Nanobody design against a blue copper domain protein from Vulcanimicrobiota

The site on this blue (type 1) copper domain-containing protein from a Vulcanimicrobiota bacterium is built from loops, with aromatic and small nonpolar side chains lying beside exposed backbone. A binder has to cover the greasy groups while supplying hydrogen-bond partners for the polar atoms it buries. All structures and outcomes here are computed, and none has been measured in an experiment.

Target sequence: MRKYLGALALLLTACTAGGIPSSSGGGGGGVTINISLSQFGPHSTPYGQSGGFSPSVTTVSVGTQLHFTNIDNFCCHTATLIPNATSFPSGSPFTQKATQPSGSTLSGGFSSGALQPNASSQTITADQPGTYLYGCYFHYGAPMRAAIVVQ

Starting nanobody: QVQLVESGGGLVQAGDSLRLSCAASGRTSSLYVVAWFRQAPGKEREFVAAIFWRYGVGYYADSVRGRFTISKDNAKNTVNLRMNSLKSEDTAIYYCAAVDDDGGKFDISPGYYDYWGQGTQVTVSS

Folding the sequences together gives this model.
Amino acid sequence: MRKYLGALALLLTACTAGGIPSSSGGGGGGVTINISLSQFGPHSTPYGQSGGFSPSVTTVSVGTQLHFTNIDNFCCHTATLIPNATSFPSGSPFTQKATQPSGSTLSGGFSSGALQPNASSQTITADQPGTYLYGCYFHYGAPMRAAIVVQ
Amino acid sequence: QVQLVESGGGLVQAGDSLRLSCAASGRTSSLYVVAWFRQAPGKEREFVAAIFWRYGVGYYADSVRGRFTISKDNAKNTVNLRMNSLKSEDTAIYYCAAVDDDGGKFDISPGYYDYWGQGTQVTVSS
């Protein structure tokens, strides 16, 4: 298990009498990972070649709420968990369509589904320590894949 | 069902610029990506740059990012590769390749591309 010294902001849960924490449409209190095939080229990481996501390796604390946003002006990208991976597979690991949003935690498996330009994913919670590799269902081999480290 | 014809190759000096063109004809409305690959003697074909046909968005191999620009001329169904600051390691046969839209999939592996041109030689002398 890789250890990171994380600075953390516990951005959990505003108490709100007006539902202000539900302003999830703009990625309010959480960490946003940006998706762009056109802007984020290949990048070496300890897990292999990353691309398409910024940051290439995102380090957060347990409980962090994450959102993925497609900042390309074209359709479509996903952020989809690569289950049980310790390094990026050489070929696409996605055998099932990942075009619909699914899941709400890193450890439970997730996909943002197909994100239109400027769309953001559902909230994905960094629920348990560990390293979570993920990629785009459509463009994995570009490469379009990255890592989240929860500590 | 798509034909690709490259042009613009030649002999240049290191530091020069060169512009390659790829003319696409046939059923081009089905295309998803047009890409440039190159093959140096004794090496495998390697990805250089791609453009998403309908969107006009370019994507580049790391070795050429910042030096090469891919663009599409919609009126002529032509994809251009402007190569600036050429180096001797850019010497290769440059191939235009394309693939139809099949579920929005894209890859930089040559095996994903169904249509290929005949290639155009670029030689960069020092």
């Amino acid at each position: 298990m890789r250890k990171y010294l994380g600075a953390l902001a516990l951005l959990l849960t505003a108490c709100t009498a007006g539902g202000i924490p539900s302003s999830s449409g703009g990625g309010g209190g959480g960490v946003t990972i940006n998706i762009s095939l056109s802007q984020f080229g290949p990048h070496s990481t300890p897990y292999g070649q990353s691309g398409g996501f910024s940051p290439s390796v995102t380090t957060v604390s347990v409980g962090t709420q994450l959102h993925f946003t497609n900042i390309d002006n074209f359709c479509c990208h996903t952020a989809t968990l690569i289950p049980n991976a310790t390094s990026f597979p050489s070929g696409s690991p996605f055998t099932q369509k990942a075009t619909q949003p699914s899941g709400s935690t890193l450890s439970g498996g997730f996909s943002s589904g197909a994100l239109q330009p400027n769309a953001s994913s559902q909230t994905i919670t960094a629920d348990q320590p560990g390293t979570y590799l993920y990629g785009c269902y459509f463009h994995y081999g570009a490469p379009m894949r990255a890592a989240i480290v929860v500590q | 069902q798509v034909q690709l014809v490259e042009s613009g190759g030649g002999l240049v000096q290191a530091g020069d610029s060169l512009r390659l063109s790829c003319a696409a004809s046939g059923r081009t409305s089905s295309l998803y990506v047009v890409a440039w690959f190159r093959q140096a003697p004794g090496k495998e074909r390697e990805f250089v740059a791609a453009i998403f046909w309908r969107y006009g968005v370019g994507y580049y191999a790391d070795s050429v990012r910042g030096r090469f620009t891919i663009s599409k001329d919609n009126a002529k169904n032509t994809v251009n590769l402007r190569m600036n600051s050429l180096k001797s390691e850019d010497t290769a046969i440059y191939y235009c390749a394309a693939v139809d839209d099949d579920g929005g999939k894209f890859d930089i592996s040559p095996g994903y591309y169904d249509y290929w041109g005949q290639g155009t030689q670029v030689t960069v002398s020092s």

Numbering is sequential along each chain and follows no antibody scheme. At the start, binder CDR2 lies against target Leu37, Phe74 and Ala142, CDR3 follows the target's Tyr137 to Ala142 loop, and Tyr32 of CDR1 hydrogen-bonds to target His139. Every replacement is in the binder, and each variant is compared with the reference, the best design so far.

Variant 1. Y32T with V57L gives a predicted gain and becomes the reference. Thr32 in CDR1 gives up the tyrosine's hydrogen bond to target His139, while Leu57 in CDR2 rests on target Phe74 as valine did. Binder Ile108 adds a backbone hydrogen bond with target Gly141, which may help, though neither replacement can be credited alone.

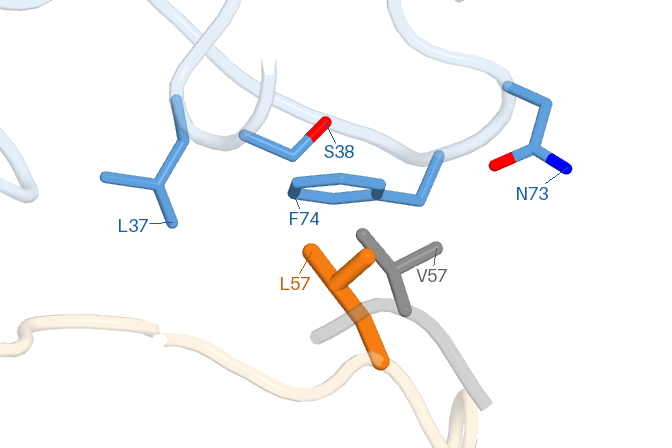
V57L near target Leu37 and Phe74, with the old side chain gray, the new one orange and target residues blue. Only one of the repeated predictions is pictured each time, with dashes for its possible hydrogen bonds; the description keeps to bonds found in a majority of the models.

Variant 2. Y55H and L57V, both in CDR2, bring a predicted gain and are carried forward. Tyr55 lay against target Phe74, whereas the smaller, more polar histidine only grazes target Cys75. The restored Val57 still covers Phe74. These contacts do not explain the improvement.

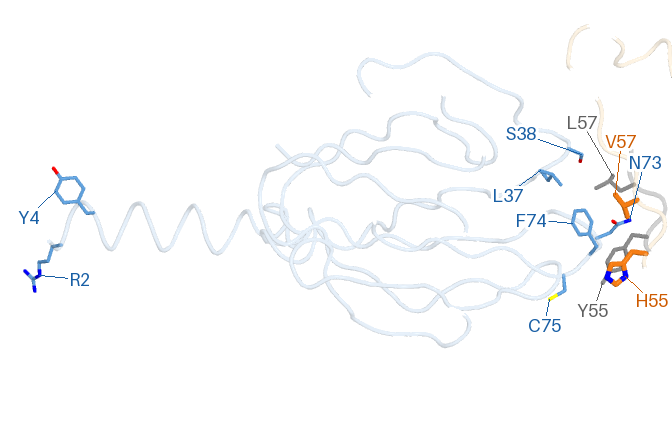
Y55H and L57V near target Phe74 and Cys75.

Variant 3. T32Y with G58R yields a predicted gain, so the reference now differs from the start by His55 and Arg58. Tyr32 returns without its hydrogen bond and, like threonine, has no lasting target contact. Arg58 brushes target Ser38, where glycine touched nothing. Replacing a flexible glycine might steady CDR2, but the evidence is thin.

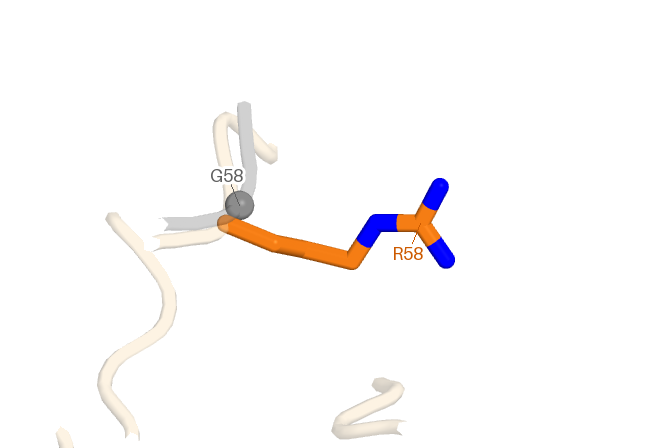
G58R, with no target residue close enough to be drawn.

Variant 4. Y59G with F106Y causes a large predicted loss. Binder Tyr59 in CDR2 covered target Leu37, Ser38 and Ala142 and hydrogen-bonded to the Ala142 backbone; glycine does none of this. Tyr106 in CDR3 keeps the phenylalanine's contacts with target Phe138 and Ala142 but leaves Leu37. Binder Val57 now reaches Leu37 and Ser38, apparently a poor substitute for the missing ring.

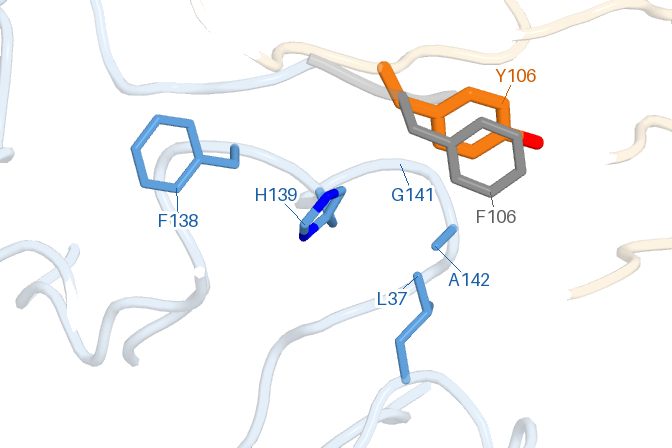
F106Y among target Leu37, Phe138, His139 and Ala142.

Variant 5. G103K and K105S in CDR3 produce a large predicted loss. Gly103 skimmed target Phe138, and lysine there finds no stable partner. Lys105 lay against target Tyr137, while the short, polar serine hardly reaches Tyr137 or Phe138. Leaving these rings less covered is a plausible cost.

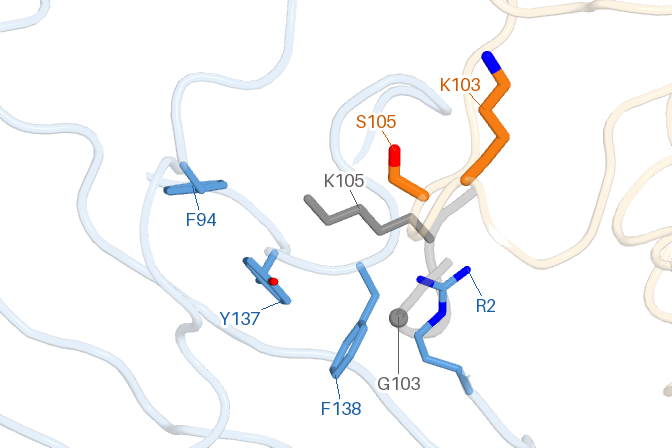
K105S and G103K near target Tyr137 and Phe138.

Variant 6. With G104A and I108T in CDR3, the predicted loss is large, and the model cannot place the binder reliably. In the reference, Gly104 lightly touches target Phe138 and His139, and Ile108 sits on target Ala142 while bonding to the Gly141 backbone. Alanine restricts the loop's shape and threonine offers less nonpolar surface, so either could be responsible.

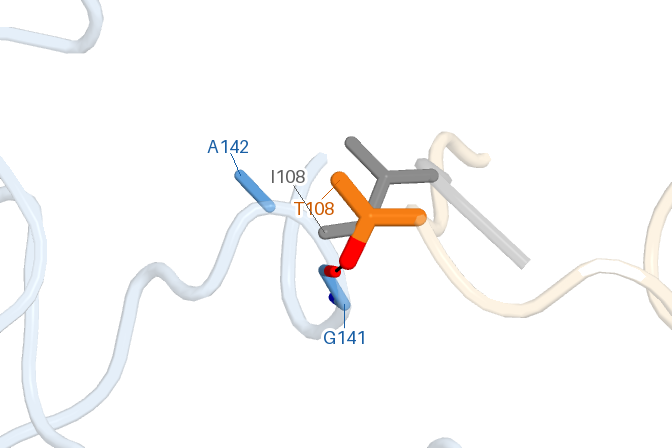
I108T with target Gly141 and Ala142.

Variant 7. H55Y with G111E ends in a large predicted loss. Tyr55 lies more fully on target Phe74 than histidine does, and position 111 in CDR3 stays clear of the target with either residue. Binder Tyr32 and Gly104 gain hydrogen bonds to target His139, but Ile108 loses its bond to Gly141. More contact with Phe74 and His139 evidently does not guarantee a better design.

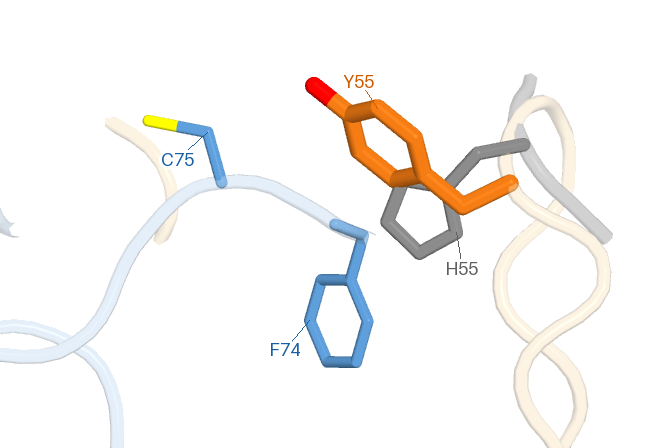
H55Y beside target Phe74 and Cys75.

Variant 8. Pairing H55Y with I108G also gives a large predicted loss, with no dependable binding pose. Tyrosine replaces a histidine that only grazed target Phe74, and glycine removes the side chain that covered target Ala142. Since the starting design docks with Tyr55, losing Ile108 seems the likelier reason the pose fails.

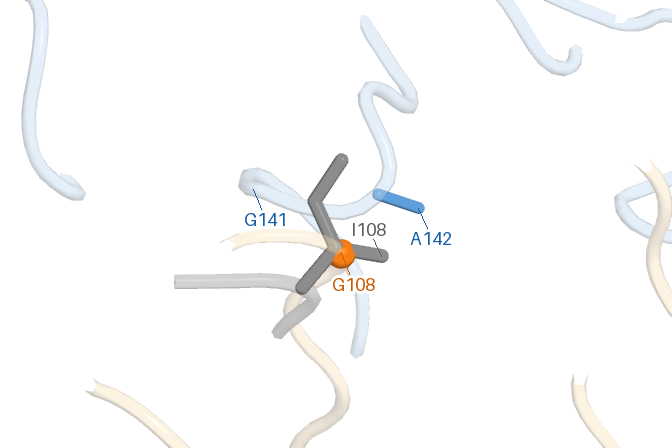
I108G with target Gly141 and Ala142.

Variant 9. Y59W and D107R lead to a large predicted loss and an uncertain pose. Tryptophan is bulkier than Tyr59 and lacks its hydroxyl, the likely partner of the target Ala142 backbone. Arginine reverses the charge of CDR3's Asp107, which lay against target Gly141. Either might fit poorly so close to the target's main chain.

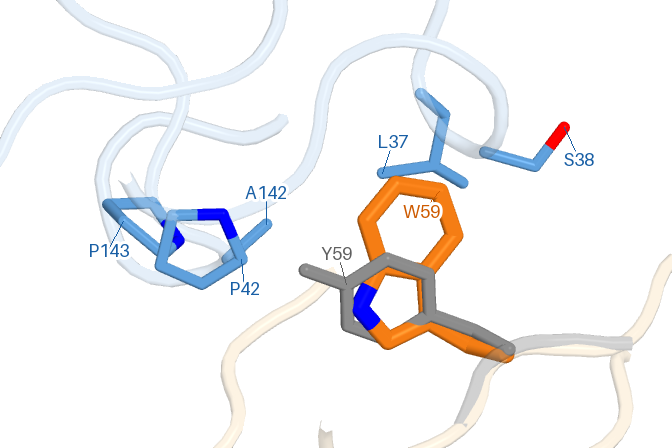
Y59W laid onto the reference pose, near target Leu37, Ser38 and Ala142.

Variant 10. A large predicted loss follows G104L with D107N, and the binder finds no settled position. Leucine adds bulk where Gly104 passed target Phe138 and His139. Asparagine keeps roughly the shape of Asp107, which rested on target Gly141, but drops its charge. Leucine is the more drastic change, though the two are not tested apart.

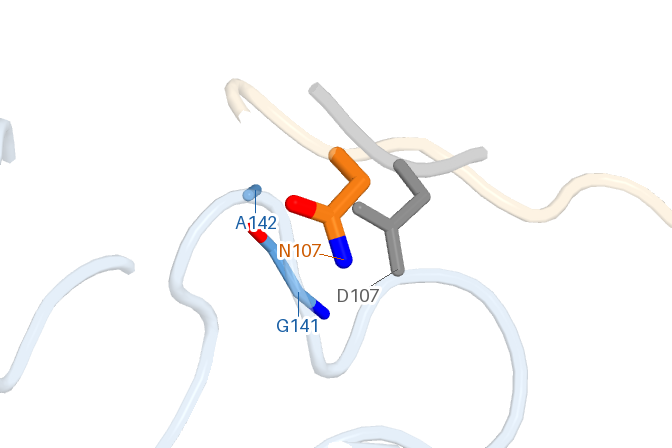
D107N with target Gly141 and Ala142.

Variant 11. V57F with F106D brings a large predicted loss and no trustworthy pose. A bulky ring replaces the valine on target Phe74. Phe106 covered target Leu37 and Ala142 and paired its backbone with Phe138; aspartate would put a charge on that nonpolar patch, where shedding water is probably costly.

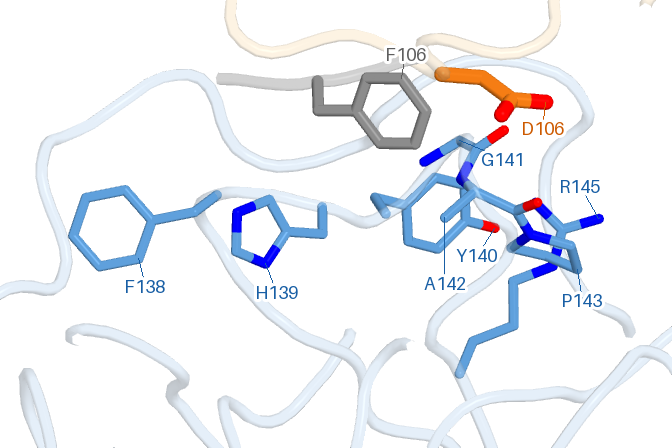
F106D laid onto the reference pose, along target Phe138 to Pro143.

Variant 12. G104A with K105Y results in a large predicted loss. Ala104 presses on target Phe138 and its backbone bonds to His139, both of which glycine only skimmed. Tyr105 keeps the lysine's packing on target Tyr137, hydrogen-bonds to it and also reaches Phe138. The richer contacts do not explain the loss; strain in CDR3 without its glycine is one possibility.

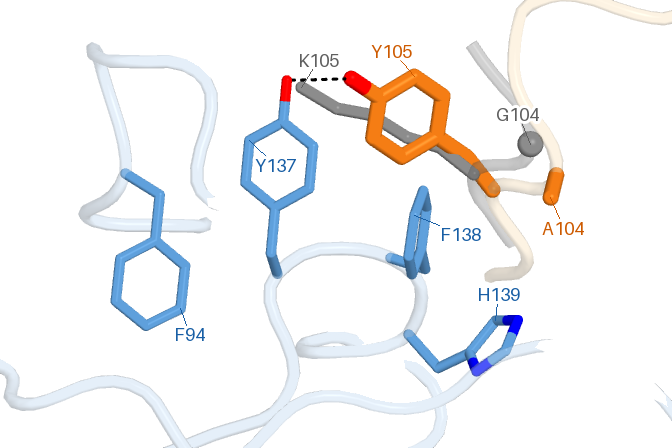
K105Y and G104A near target Tyr137, Phe138 and His139.

Variant 13. For G104A with I108E, the predicted loss is large and the pose is unresolved. Alanine again replaces the glycine beside target Phe138 and His139, and glutamate puts a charge where isoleucine covered target Ala142. Ala104 still docks in variant 12, which suggests that Ile108 helps hold the pose.

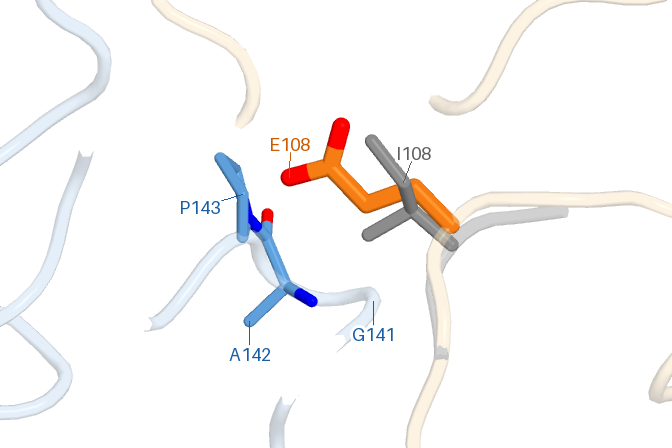
I108E laid onto the reference pose, near target Gly141, Ala142 and Pro143.

Variant 14. Y32N and V57P incur a large predicted loss. Neither Tyr32 nor Asn32 holds a target contact, and Pro57 still meets target Phe74. Binder Tyr59 slips off target Ser38, and Phe106 off Leu37. Proline's rigid backbone may distort CDR2, but the contacts leave the cause open.

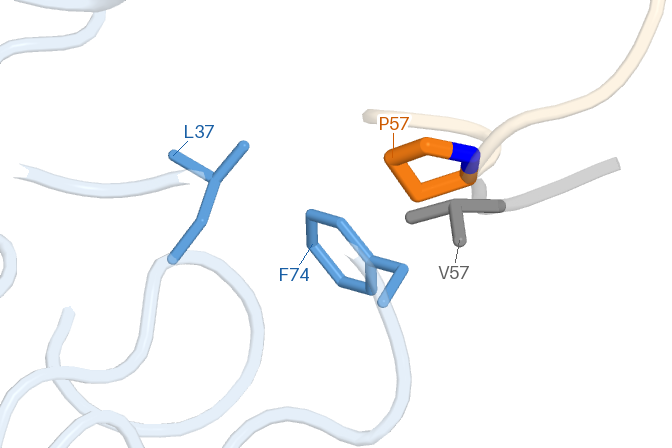
V57P near target Leu37 and Phe74.

Variant 15. R58S with Y59M gives a large predicted loss. Serine drops the arginine's faint contact with target Ser38. Met59 still covers target Leu37 and Ala142 but loses Ser38 and the tyrosine's hydrogen bond to Ala142, and the pose shifts. Nonpolar bulk alone may be too little to fix this position.

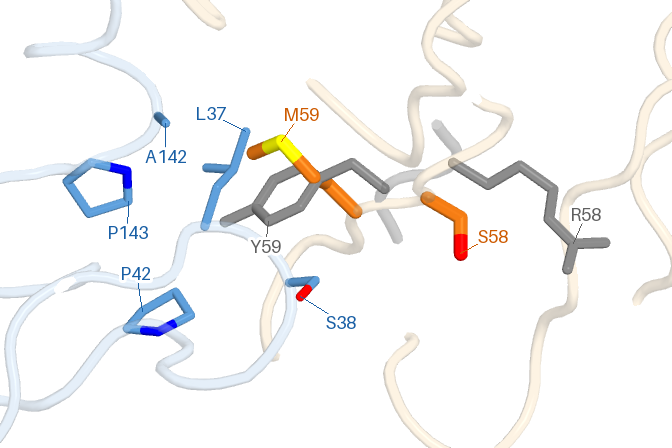
Y59M and R58S near target Leu37, Ser38 and Ala142.

Variant 16. Y59V with G103N makes for a predicted loss, milder than with the other Tyr59 replacements. Val59 keeps target Leu37 but gives up Ser38 and Ala142, including the hydrogen bond. Asn103 skims target Phe138 as glycine did. New contacts from binder Gly104 and Phe106 to target His139 may offset part of the cost.

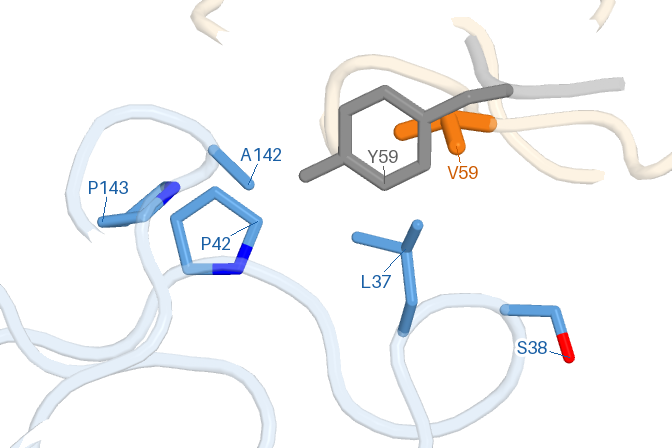
Y59V near target Leu37, Ser38 and Ala142.

Variant 17. K105I and Y113F in CDR3 deliver a predicted gain and are kept. Lys105 packed against target Tyr137 alone, whereas Ile105 spans Tyr137 and Phe138. Position 113 has no lasting target contact either way. A branched, uncharged side chain plausibly suits the two rings, though Phe113 may contribute indirectly. Binder Tyr59 leaves target Ser38 and Phe106 leaves Leu37, so those contacts appear dispensable.

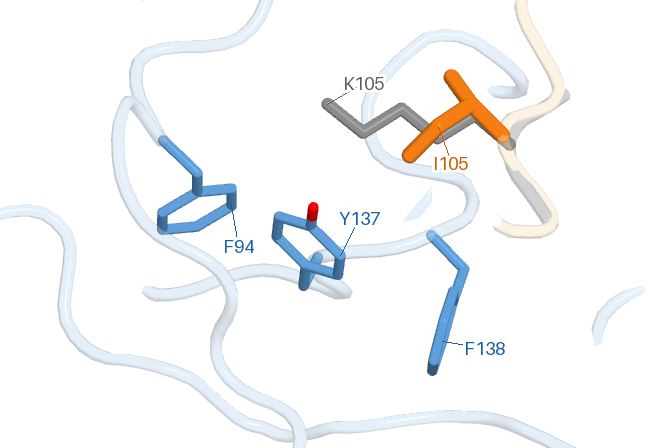
K105I near target Tyr137 and Phe138.

Variant 17 is the best design overall. It differs from the start by Y55H, G58R, K105I and Y113F, with a large predicted gain and a confidently modelled interface.

Final nanobody: QVQLVESGGGLVQAGDSLRLSCAASGRTSSLYVVAWFRQAPGKEREFVAAIFWRHGVRYYADSVRGRFTISKDNAKNTVNLRMNSLKSEDTAIYYCAAVDDDGGIFDISPGYFDYWGQGTQVTVSS

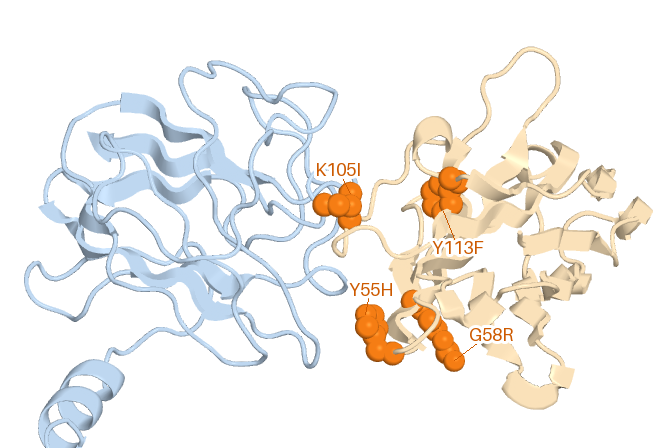
The final complex, with the target pale blue, the binder pale orange and side chains that differ from the start as orange spheres.

The predictions favor a binder that covers the target's nonpolar side chains and hydrogen-bonds to its backbone, although the paired replacements make each preference an inference. In CDR2, they favor Tyr59, which covers target Leu37 and Ala142 and bonds to the Ala142 backbone. Binder Phe52 also lies on Leu37, while His55 and a modest aliphatic residue at 57, valine or leucine, meet target Phe74.

In CDR3, they favor isoleucine at 105 against target Tyr137 and Phe138, and Asp107 against Gly141. Nonpolar Phe106 and Ile108 cover target Ala142 and pair their backbones with Phe138 and Gly141, respectively. The predictions count against any side chain at 104, charge at 106 or 108, a smaller residue at 108, proline or phenylalanine at 57, and replacing Tyr59 or Asp107. Extra hydrogen bonds to target His139 are no reliable sign of progress.